Mutating a minibinder against a Bacillaceae TetR/AcrR family transcriptional regulator

Target, a TetR/AcrR family transcriptional regulator: MHNHNIQKKKPGRPKMTNDSNITRDQILQTASFLFMTYGYEGVSMEQVADASNVTKASVYYYFKNKATLFTIAVSSMFRRIKIQTDKLLNSSNGLKHRLYEVTFEHLIRPHIDFETLLQEASLSLTEEHIQEIRTAENEVHQALENIFKQAMENGEIVVKNPLLLAHAFSTVTMIRNKKELIIELGGPEKTAQALVDLFWVGIGPK

Starting minibinder: MRRVYEKVVKGAKTEEEFEELVEELLELSNDEFLEIHIELLKRDPDKIPEAFEEAFDLKFLRMYLGGFN

This is the structural model for those sequences.
Amino acid sequence: MHNHNIQKKKPGRPKMTNDSNITRDQILQTASFLFMTYGYEGVSMEQVADASNVTKASVYYYFKNKATLFTIAVSSMFRRIKIQTDKLLNSSNGLKHRLYEVTFEHLIRPHIDFETLLQEASLSLTEEHIQEIRTAENEVHQALENIFKQAMENGEIVVKNPLLLAHAFSTVTMIRNKKELIIELGGPEKTAQALVDLFWVGIGPK
Amino acid sequence: MRRVYEKVVKGAKTEEEFEELVEELLELSNDEFLEIHIELLKRDPDKIPEAFEEAFDLKFLRMYLGGFN
Repeated sequence: MHNHNIQKKKPGRPKMTNDSNITRDQILQTASFLFMTYGYEGVSMEQVADASNVTKASVYYYFKNKATLFTIAVSSMFRRIKIQTDKLLNSSNGLKHRLYEVTFEHLIRPHIDFETLLQEASLSLTEEHIQEIRTAENEVHQALENIFKQAMENGEIVVKNPLLLAHAFSTVTMIRNKKELIIELGGPEKTAQALVDLFWVGIGPK
Repeated sequence: MRRVYEKVVKGAKTEEEFEELVEELLELSNDEFLEIHIELLKRDPDKIPEAFEEAFDLKFLRMYLGGFN
């Protein structure tokens, strides 16, 4: 259903000069969520159309095939992730608290691992598709590194290599796979606190 | 879920209300979150409420960080 804020009659577009840009972006957002939730093989062009409230023909019009849709959708997802990562640089909360929040959410929510998703999809992707996705992903990695770099410059942490720190933090959060340990530590909240406290001993100010 | 959908459509009037609504959205299962997304697009494909957009972006961030190996 296409209806721009006005019921029965429409004088014209109130916000944009091209409806296709909004539709295309909504298809991409919807597709990225579906792929991240159900995997590459678990999502069809028809499911994307239904969830985007458009026709299958519209999805094919914008993207031609599933591999192209996946590539553009995942790349767009990384752009959105980068925006949120950049906002961490402007948060009034200290880095330690933000690390706790991310770790806690990581421990309590099921999700599909991106490397597994990409590996599944890679059987259907060209090298150009994969490179486009990896380029967008690298921009997120740069943003995470910049967060740690700024924290080092501000005196919040004392580590000399922000890139290493970004990867080390990611590695530490793999504790999510040790369910019995999480239970022994008193649940995801206490586990997240313990992990971040341990990490902070190595990087926080002395 | 229907209560959260109605809050999303009504919109947040304060920053505290906004943050609380985003947290409620993030607590939904992925299926529930998707259902709200579909209903919002049926209602007005040109305007997704700000709290839902923020929650959407935060779900991507959290999914990606959780997949870091």

Every structure and outcome here is a computed view of the interface, and none is a laboratory measurement.

The first mutant of the starting design, which serves as the template, carries Lys42→Leu in helix 3 and Gly66→Asn, Gly67→Asn and Phe68→Tyr in the C-terminal tail. Predicted affinity falls, and the binder cannot be placed reliably. In the template, the Gly66 backbone hydrogen-bonds to target His106 and Arg176, and Phe68 rests against target His141, Leu144 and Ser170. The tail may need glycine's flexibility or have no room for an added hydroxyl, but these causes cannot be separated.

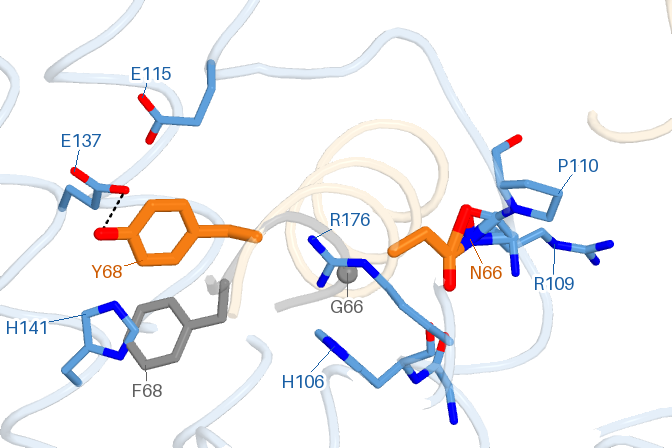
Phe68→Tyr and Gly66→Asn near target His106, His141 and Arg176, with old side chains gray, new ones orange and target residues blue. Dashes in these pictures mark polar contacts in a single prediction; only those that persist from model to model count as bonds in the text.

Asn30→Gly in helix 3 comes with Glu54→Ala, Arg62→Lys and Met63→His in helix 4. The modelled interface deteriorates and has no dependable arrangement. The original Asn30 lies against target Phe33 and Thr37, Glu54 and Arg62 form salt bridges with target Lys87 and Glu105, and Met63 meets target Met36. Lost packing, lost charge pairing or a helix loosened by glycine could each contribute.

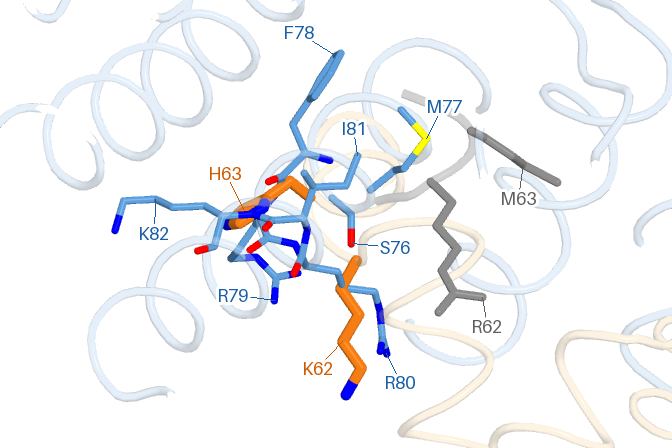
Met63→His and Arg62→Lys, overlaid on the template's pose, with target residues Ser76 to Lys82.

Ile48→Met, in the loop before helix 4, leaves predicted affinity about level. Either side chain only grazes target Gln26, so the exchange of one hydrophobic residue for another probably has little to act on. The template is kept.

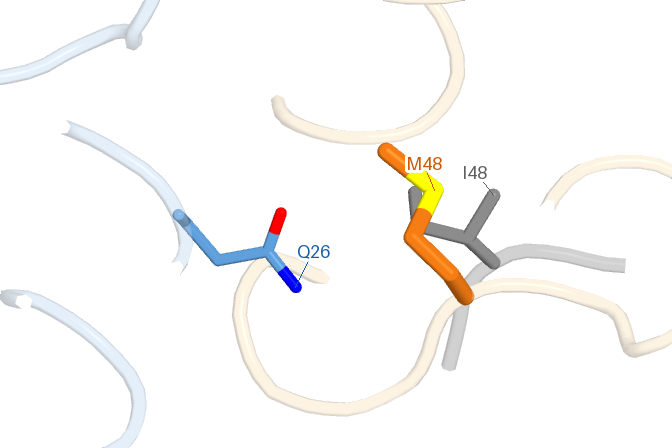
Ile48→Met beside target Gln26.

Next come Ile38→Ala in helix 3, Asp46→Gln in the following loop, and Leu61→Phe and Tyr64→Met in helix 4. The modelled interface is comparable, though the binder shifts, and the template stays. Ala38 and Gln46 largely let go of target Ala51 and Ile22, and the salt bridge from position 46 to target Arg13 disappears. Met64 still reaches target Phe78, Ile81 and Phe114 but lacks the tyrosine's hydrogen bonds to Glu137 and His141. Phe61 extends its contact from target Gln84 to Ile81 and Thr85, so gains and losses may cancel.

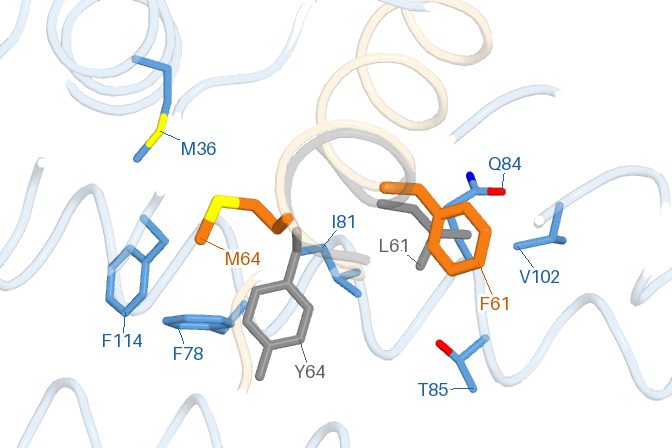
Tyr64→Met and Leu61→Phe among target Met36, Phe78, Ile81, Gln84, Thr85 and Phe114.

With Lys59→Tyr in helix 4, predicted affinity rises. The lysine holds a positive charge close to target Arg109, whereas the tyrosine lies against both that arginine and target Phe33. An uncharged ring suits these neighbours, and it probably helps by relieving repulsion and adding packing. This mutant becomes the template.

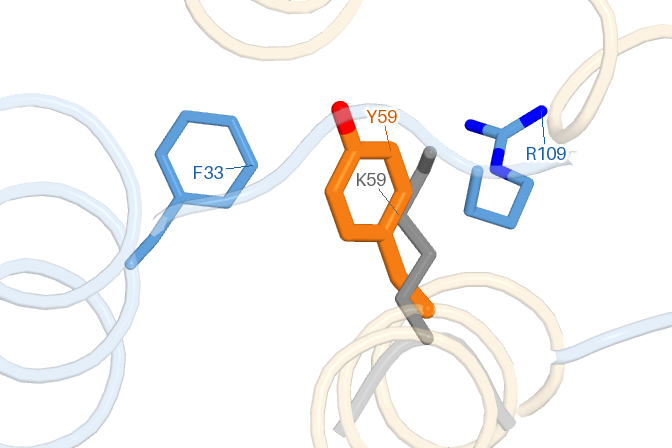
Lys59→Tyr with target Phe33 and Arg109.

The combination of Leu26→Met in helix 2, Phe33→Leu and Leu41→Tyr in helix 3, and Leu65→Ala in helix 4 is predicted to impair binding. No trustworthy complex emerges. In the template, the Leu26 backbone bonds to target Arg109, the binder's Phe33 meets the target's Phe33, Leu41 sits against target Gln26 and Ser52, and Leu65 covers target Val102. Shrinking two hydrophobic contacts while enlarging another may spoil the fit, though no single mutation can be blamed.

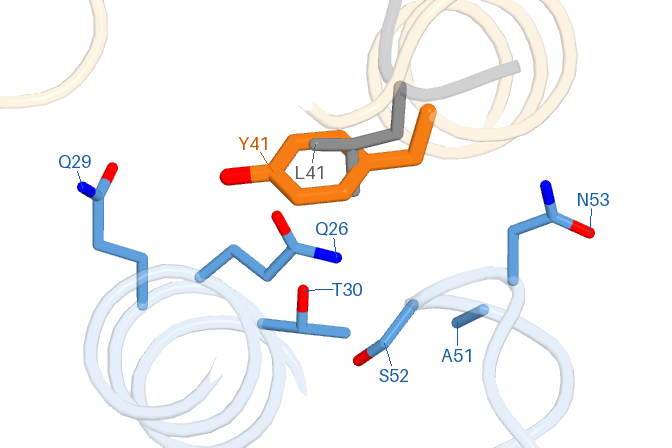
Leu41→Tyr near target Gln26, Ala51 and Ser52.

Leu61→Ala, alone in helix 4, lowers predicted affinity. Alanine still touches target Gln84 and now Ile81, but the binder moves. Despite some new contacts elsewhere, Glu54 loses its salt bridge to target Lys87 and Met63 leaves target Met36. Since phenylalanine is tolerated in the earlier combination, position 61 may need bulk to seat the helix.

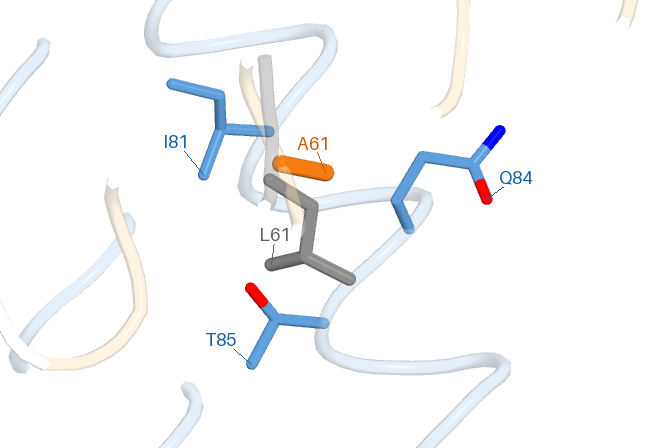
Leu61→Ala with target Ile81, Gln84 and Thr85.

When Ile48→Asp in the loop is paired with Arg62→His in helix 4, the modelled interface deteriorates sharply. The binder finds no convincing position. Ile48 has hardly any target contact to lose, while Arg62 lies along target Glu105 and Arg109 and forms a salt bridge with the former. Histidine may fit that space poorly, or aspartate may disturb the binder's own loop.

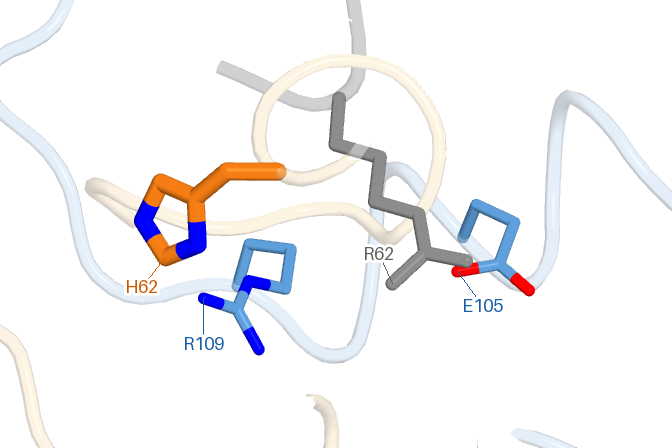
Arg62→His, overlaid on the template's pose, with target Glu105 and Arg109.

Helix 4 next takes Glu54→Ile, Phe56→Tyr, Met63→Glu and Leu65→Glu. Predicted affinity falls steeply, and the placement becomes uncertain. These mutations remove the partner of target Lys87 and add a hydroxyl to the ring that meets target Gln29 and Phe33. They also put carboxylates where Met63 and Leu65 cover target Met36 and Val102, and burying charge against such nonpolar surfaces is usually costly.

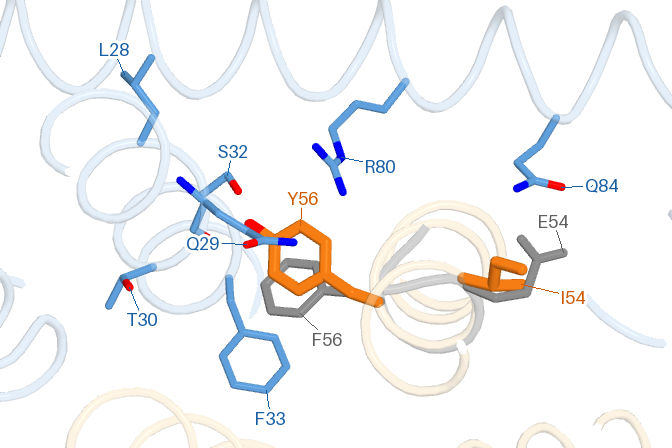
Phe56→Tyr and Glu54→Ile, overlaid on the template's pose, with target Gln29, Phe33, Arg80 and Gln84.

Glu54→Ile by itself is predicted to impair binding. The glutamate pairs with target Lys87, while the isoleucine makes no lasting contact with the target. A new backbone hydrogen bond from Gly66 to target Thr173 does not compensate, suggesting that the salt bridge is valuable.

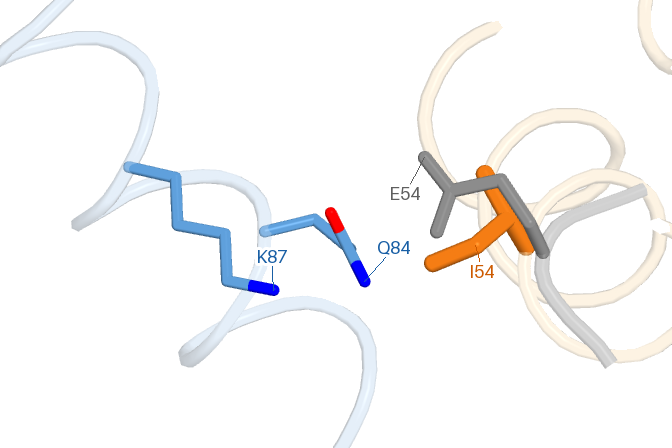
Glu54→Ile with target Gln84 and Lys87.

Under Leu65→Glu alone, the modelled interface also deteriorates. The side chain abandons target Val102 for His111, Met174, Arg176 and Asn177. It gains hydrogen bonds but comes close to the like charge of target Asp113, and the binder's Phe68 loses target Leu144. The new polar contacts apparently do not repay the lost hydrophobic ones.

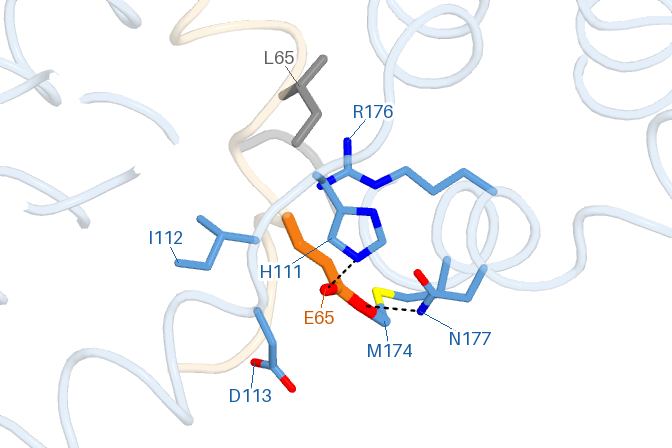
Leu65→Glu, with the template overlaid on the mutant's pose, near target His111, Asp113, Met174, Arg176 and Asn177.

Predicted affinity falls with Glu53→Leu in helix 4. Glutamate hydrogen-bonds to target Gln29 and forms a salt bridge with target Arg80. Leucine can do neither and only brushes Gln29, so this site appears to prefer a polar side chain.

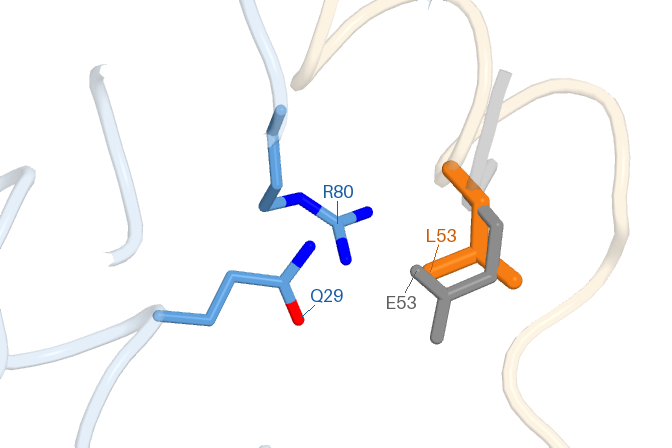
Glu53→Leu with target Gln29 and Arg80.

His37→Asn in helix 3 and Arg62→Glu in helix 4 together raise predicted affinity greatly. Asn37 keeps the hydrogen bond to target Thr30 with less packing. Glu62 trades a salt bridge with target Glu105 for one with target Arg109, and now has Glu105 as its like-charged neighbour. Its backbone bond to target His106 persists, and the binder's Asn30 gains a hydrogen bond to target Thr37. Removing another positive charge beside Arg109 is a plausible explanation, but neither mutation is tested alone. Both enter the template.

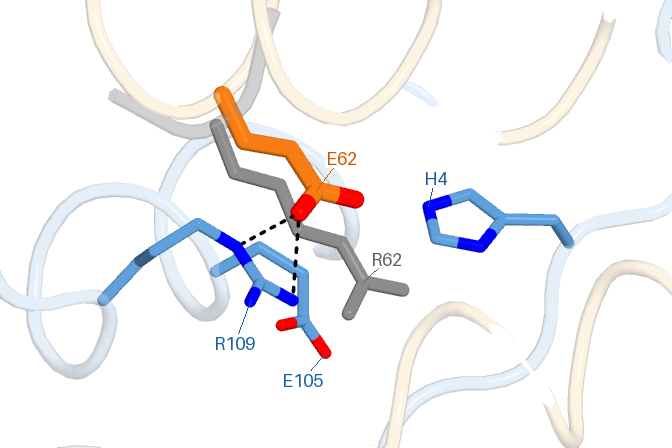
Arg62→Glu with target His4, Glu105 and Arg109.

Another mutant combines Leu26→Ile in helix 2, Leu28→Tyr in the next loop, and Glu54→Asp and Tyr59→Asp in helix 4. The modelled interface deteriorates severely, leaving no credible placement. Template residues 26, 28 and 59 all border target Arg109. Aspartate at 59 could complement that charge but cannot replace the ring's packing on target Phe33, and the shorter acid at 54 may struggle to reach target Gln84 and Lys87. Their individual effects are unresolved.

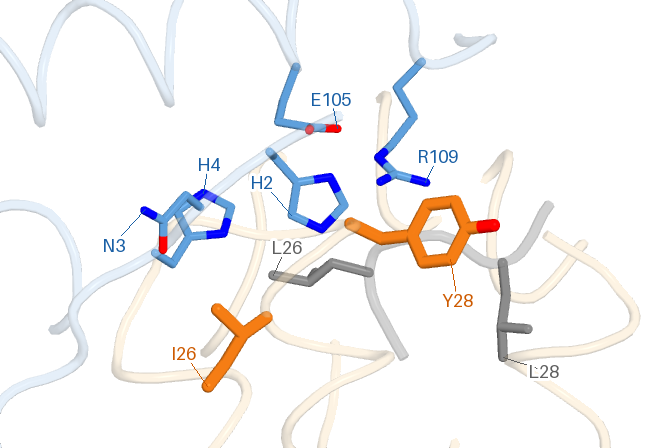
Leu26→Ile and Leu28→Tyr, overlaid on the template's pose, with target His4, Glu105 and Arg109.

Asp46→Lys, in the loop after helix 3, makes no appreciable difference to predicted affinity. The aspartate only skims target Ile22, while the lysine leans on it and forms a salt bridge with target Asp19. Such a pairing may be worth little on a flexible, exposed edge. The template is unchanged.

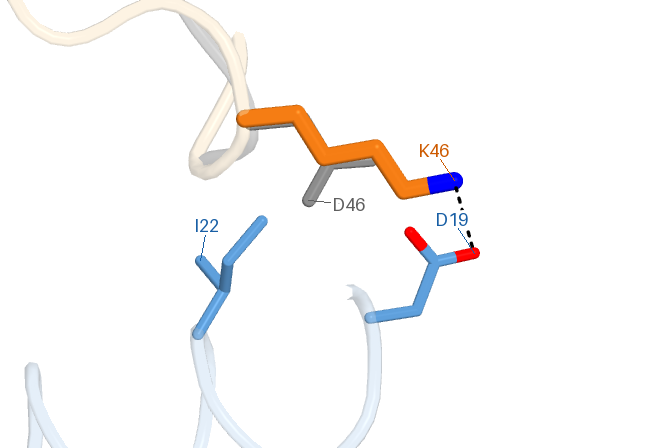
Asp46→Lys with target Asp19 and Ile22.

Phe56→Asp in helix 4 with Asn69→Phe at the C-terminus is predicted to impair binding heavily. The complex is no longer well defined. Asn69 has only glancing contact with target Glu115 and His167, whereas Phe56 lies against target Gln29 and Phe33. Replacing that ring with a small charged group is the likelier cause, although the terminal phenylalanine is not ruled out.

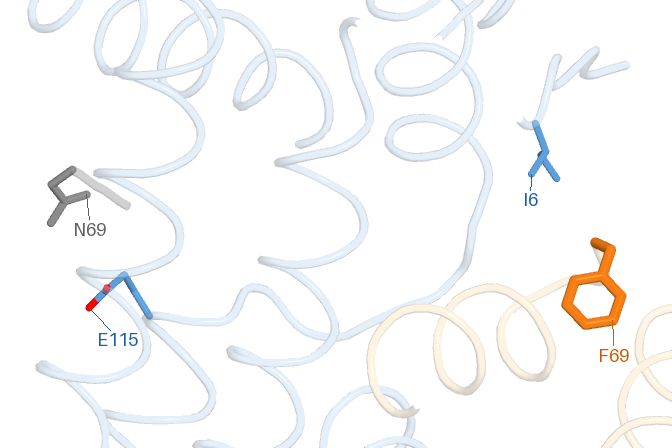
Asn69→Phe, overlaid on the template's pose, with target Ile6 and Glu115.

With Glu53→Gln, Tyr59→Leu and Phe60→Leu in helix 4 and Asn69→Ile in the tail, the modelled interface improves. Gln53 gives up salt bridges to target Arg13 and Arg80 but retains the hydrogen bond to Gln29 that leucine could not make. Leu59 still packs against target Phe33 and Arg109, without tyrosine's hydrogen bond. Leu60 covers less surface than phenylalanine but keeps target Met77 and Ile81, and Ile69 finds a hydrophobic partner in target Met174. Glu62 loses its salt bridge to Arg109, so that bond seems dispensable. The new terminal contact may help, but the gain belongs to the whole set, which is carried into the template.

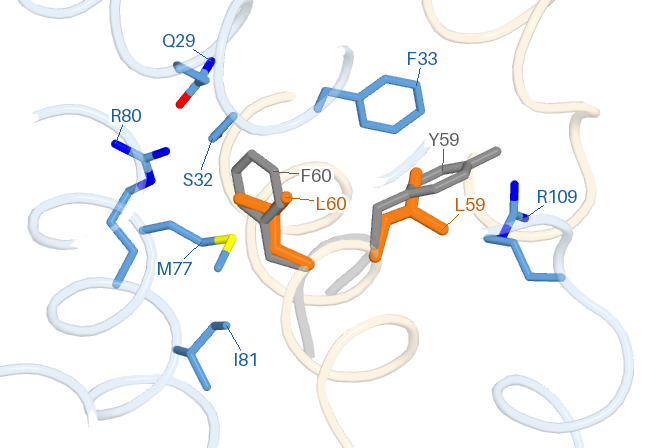
Phe60→Leu and Tyr59→Leu with target Phe33, Met77, Ile81 and Arg109.

Lys42→Arg in helix 3 holds predicted affinity roughly steady. The lysine rests on target Asn53, and the arginine keeps the charge while making fainter contact. This peripheral contact seems to matter little, and lysine stays.

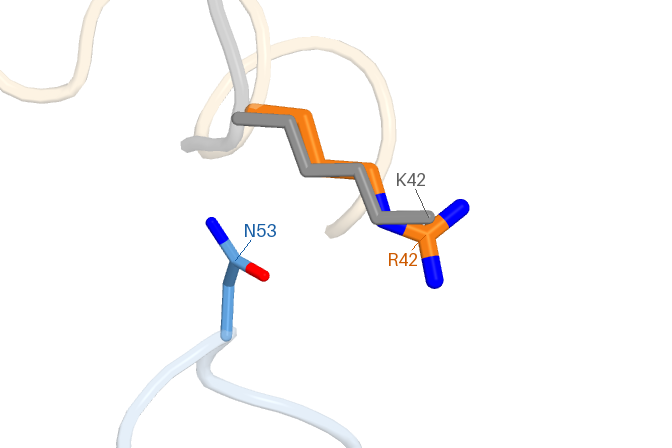
Lys42→Arg beside target Asn53.

The best design is therefore the template carrying His37→Asn, Glu53→Gln, Lys59→Leu (by way of tyrosine), Phe60→Leu, Arg62→Glu and Asn69→Ile. Its interface is modelled with confidence, and its predicted affinity is far above that of the start.

Final sequence: MRRVYEKVVKGAKTEEEFEELVEELLELSNDEFLEINIELLKRDPDKIPEAFQEAFDLLLLEMYLGGFI

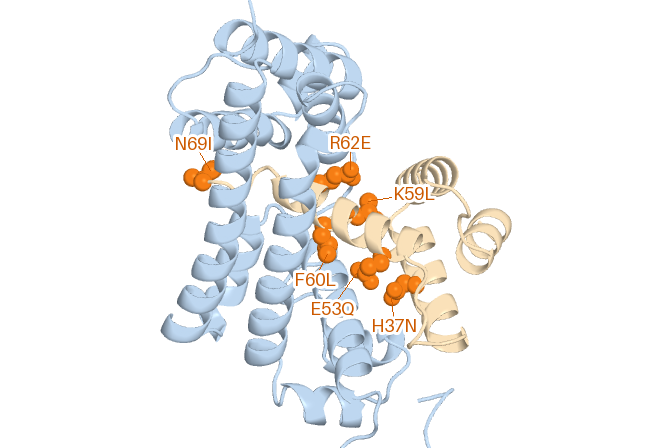
The final complex, with the target pale blue, the binder pale orange and side chains that differ from the start as orange spheres.

The predictions favor a binder that presents a hydrophobic face along helix 4 and the tail. The binder's Phe56 and an uncharged, packing residue at 59, tyrosine or leucine, join its Phe33 and Leu34 from helix 3 around target Phe33. Leucines at 60 and 61 cover target Met77, Ile81 and Gln84, Met63 meets target Met36, and Leu65 meets target Val102. Tyr64 reaches target Phe78 and Phe114 while bonding to Glu137 and His141. In the tail, Phe68 lies against target Leu144 and Ile69 against target Met174. Of these positions, only 59, 61 and 65 are probed by single mutations.

Around that face, the predictions favor a hydrogen-bonding residue at 53 for target Gln29, glutamate at 54 for target Lys87, and Asn37, which bonds to target Thr30, together with Glu62. They argue against positive charge near target Arg109, most directly at 59, and against alanine at 61, glutamate at 65 and hydrophobic replacements at 53 or 54. Combinations that put an acid at 56, 59 or 63, or replace the tail glycines, also fare poorly, though the cause is less certain. The single mutations tried at peripheral positions 42, 46 and 48 leave predicted binding much the same.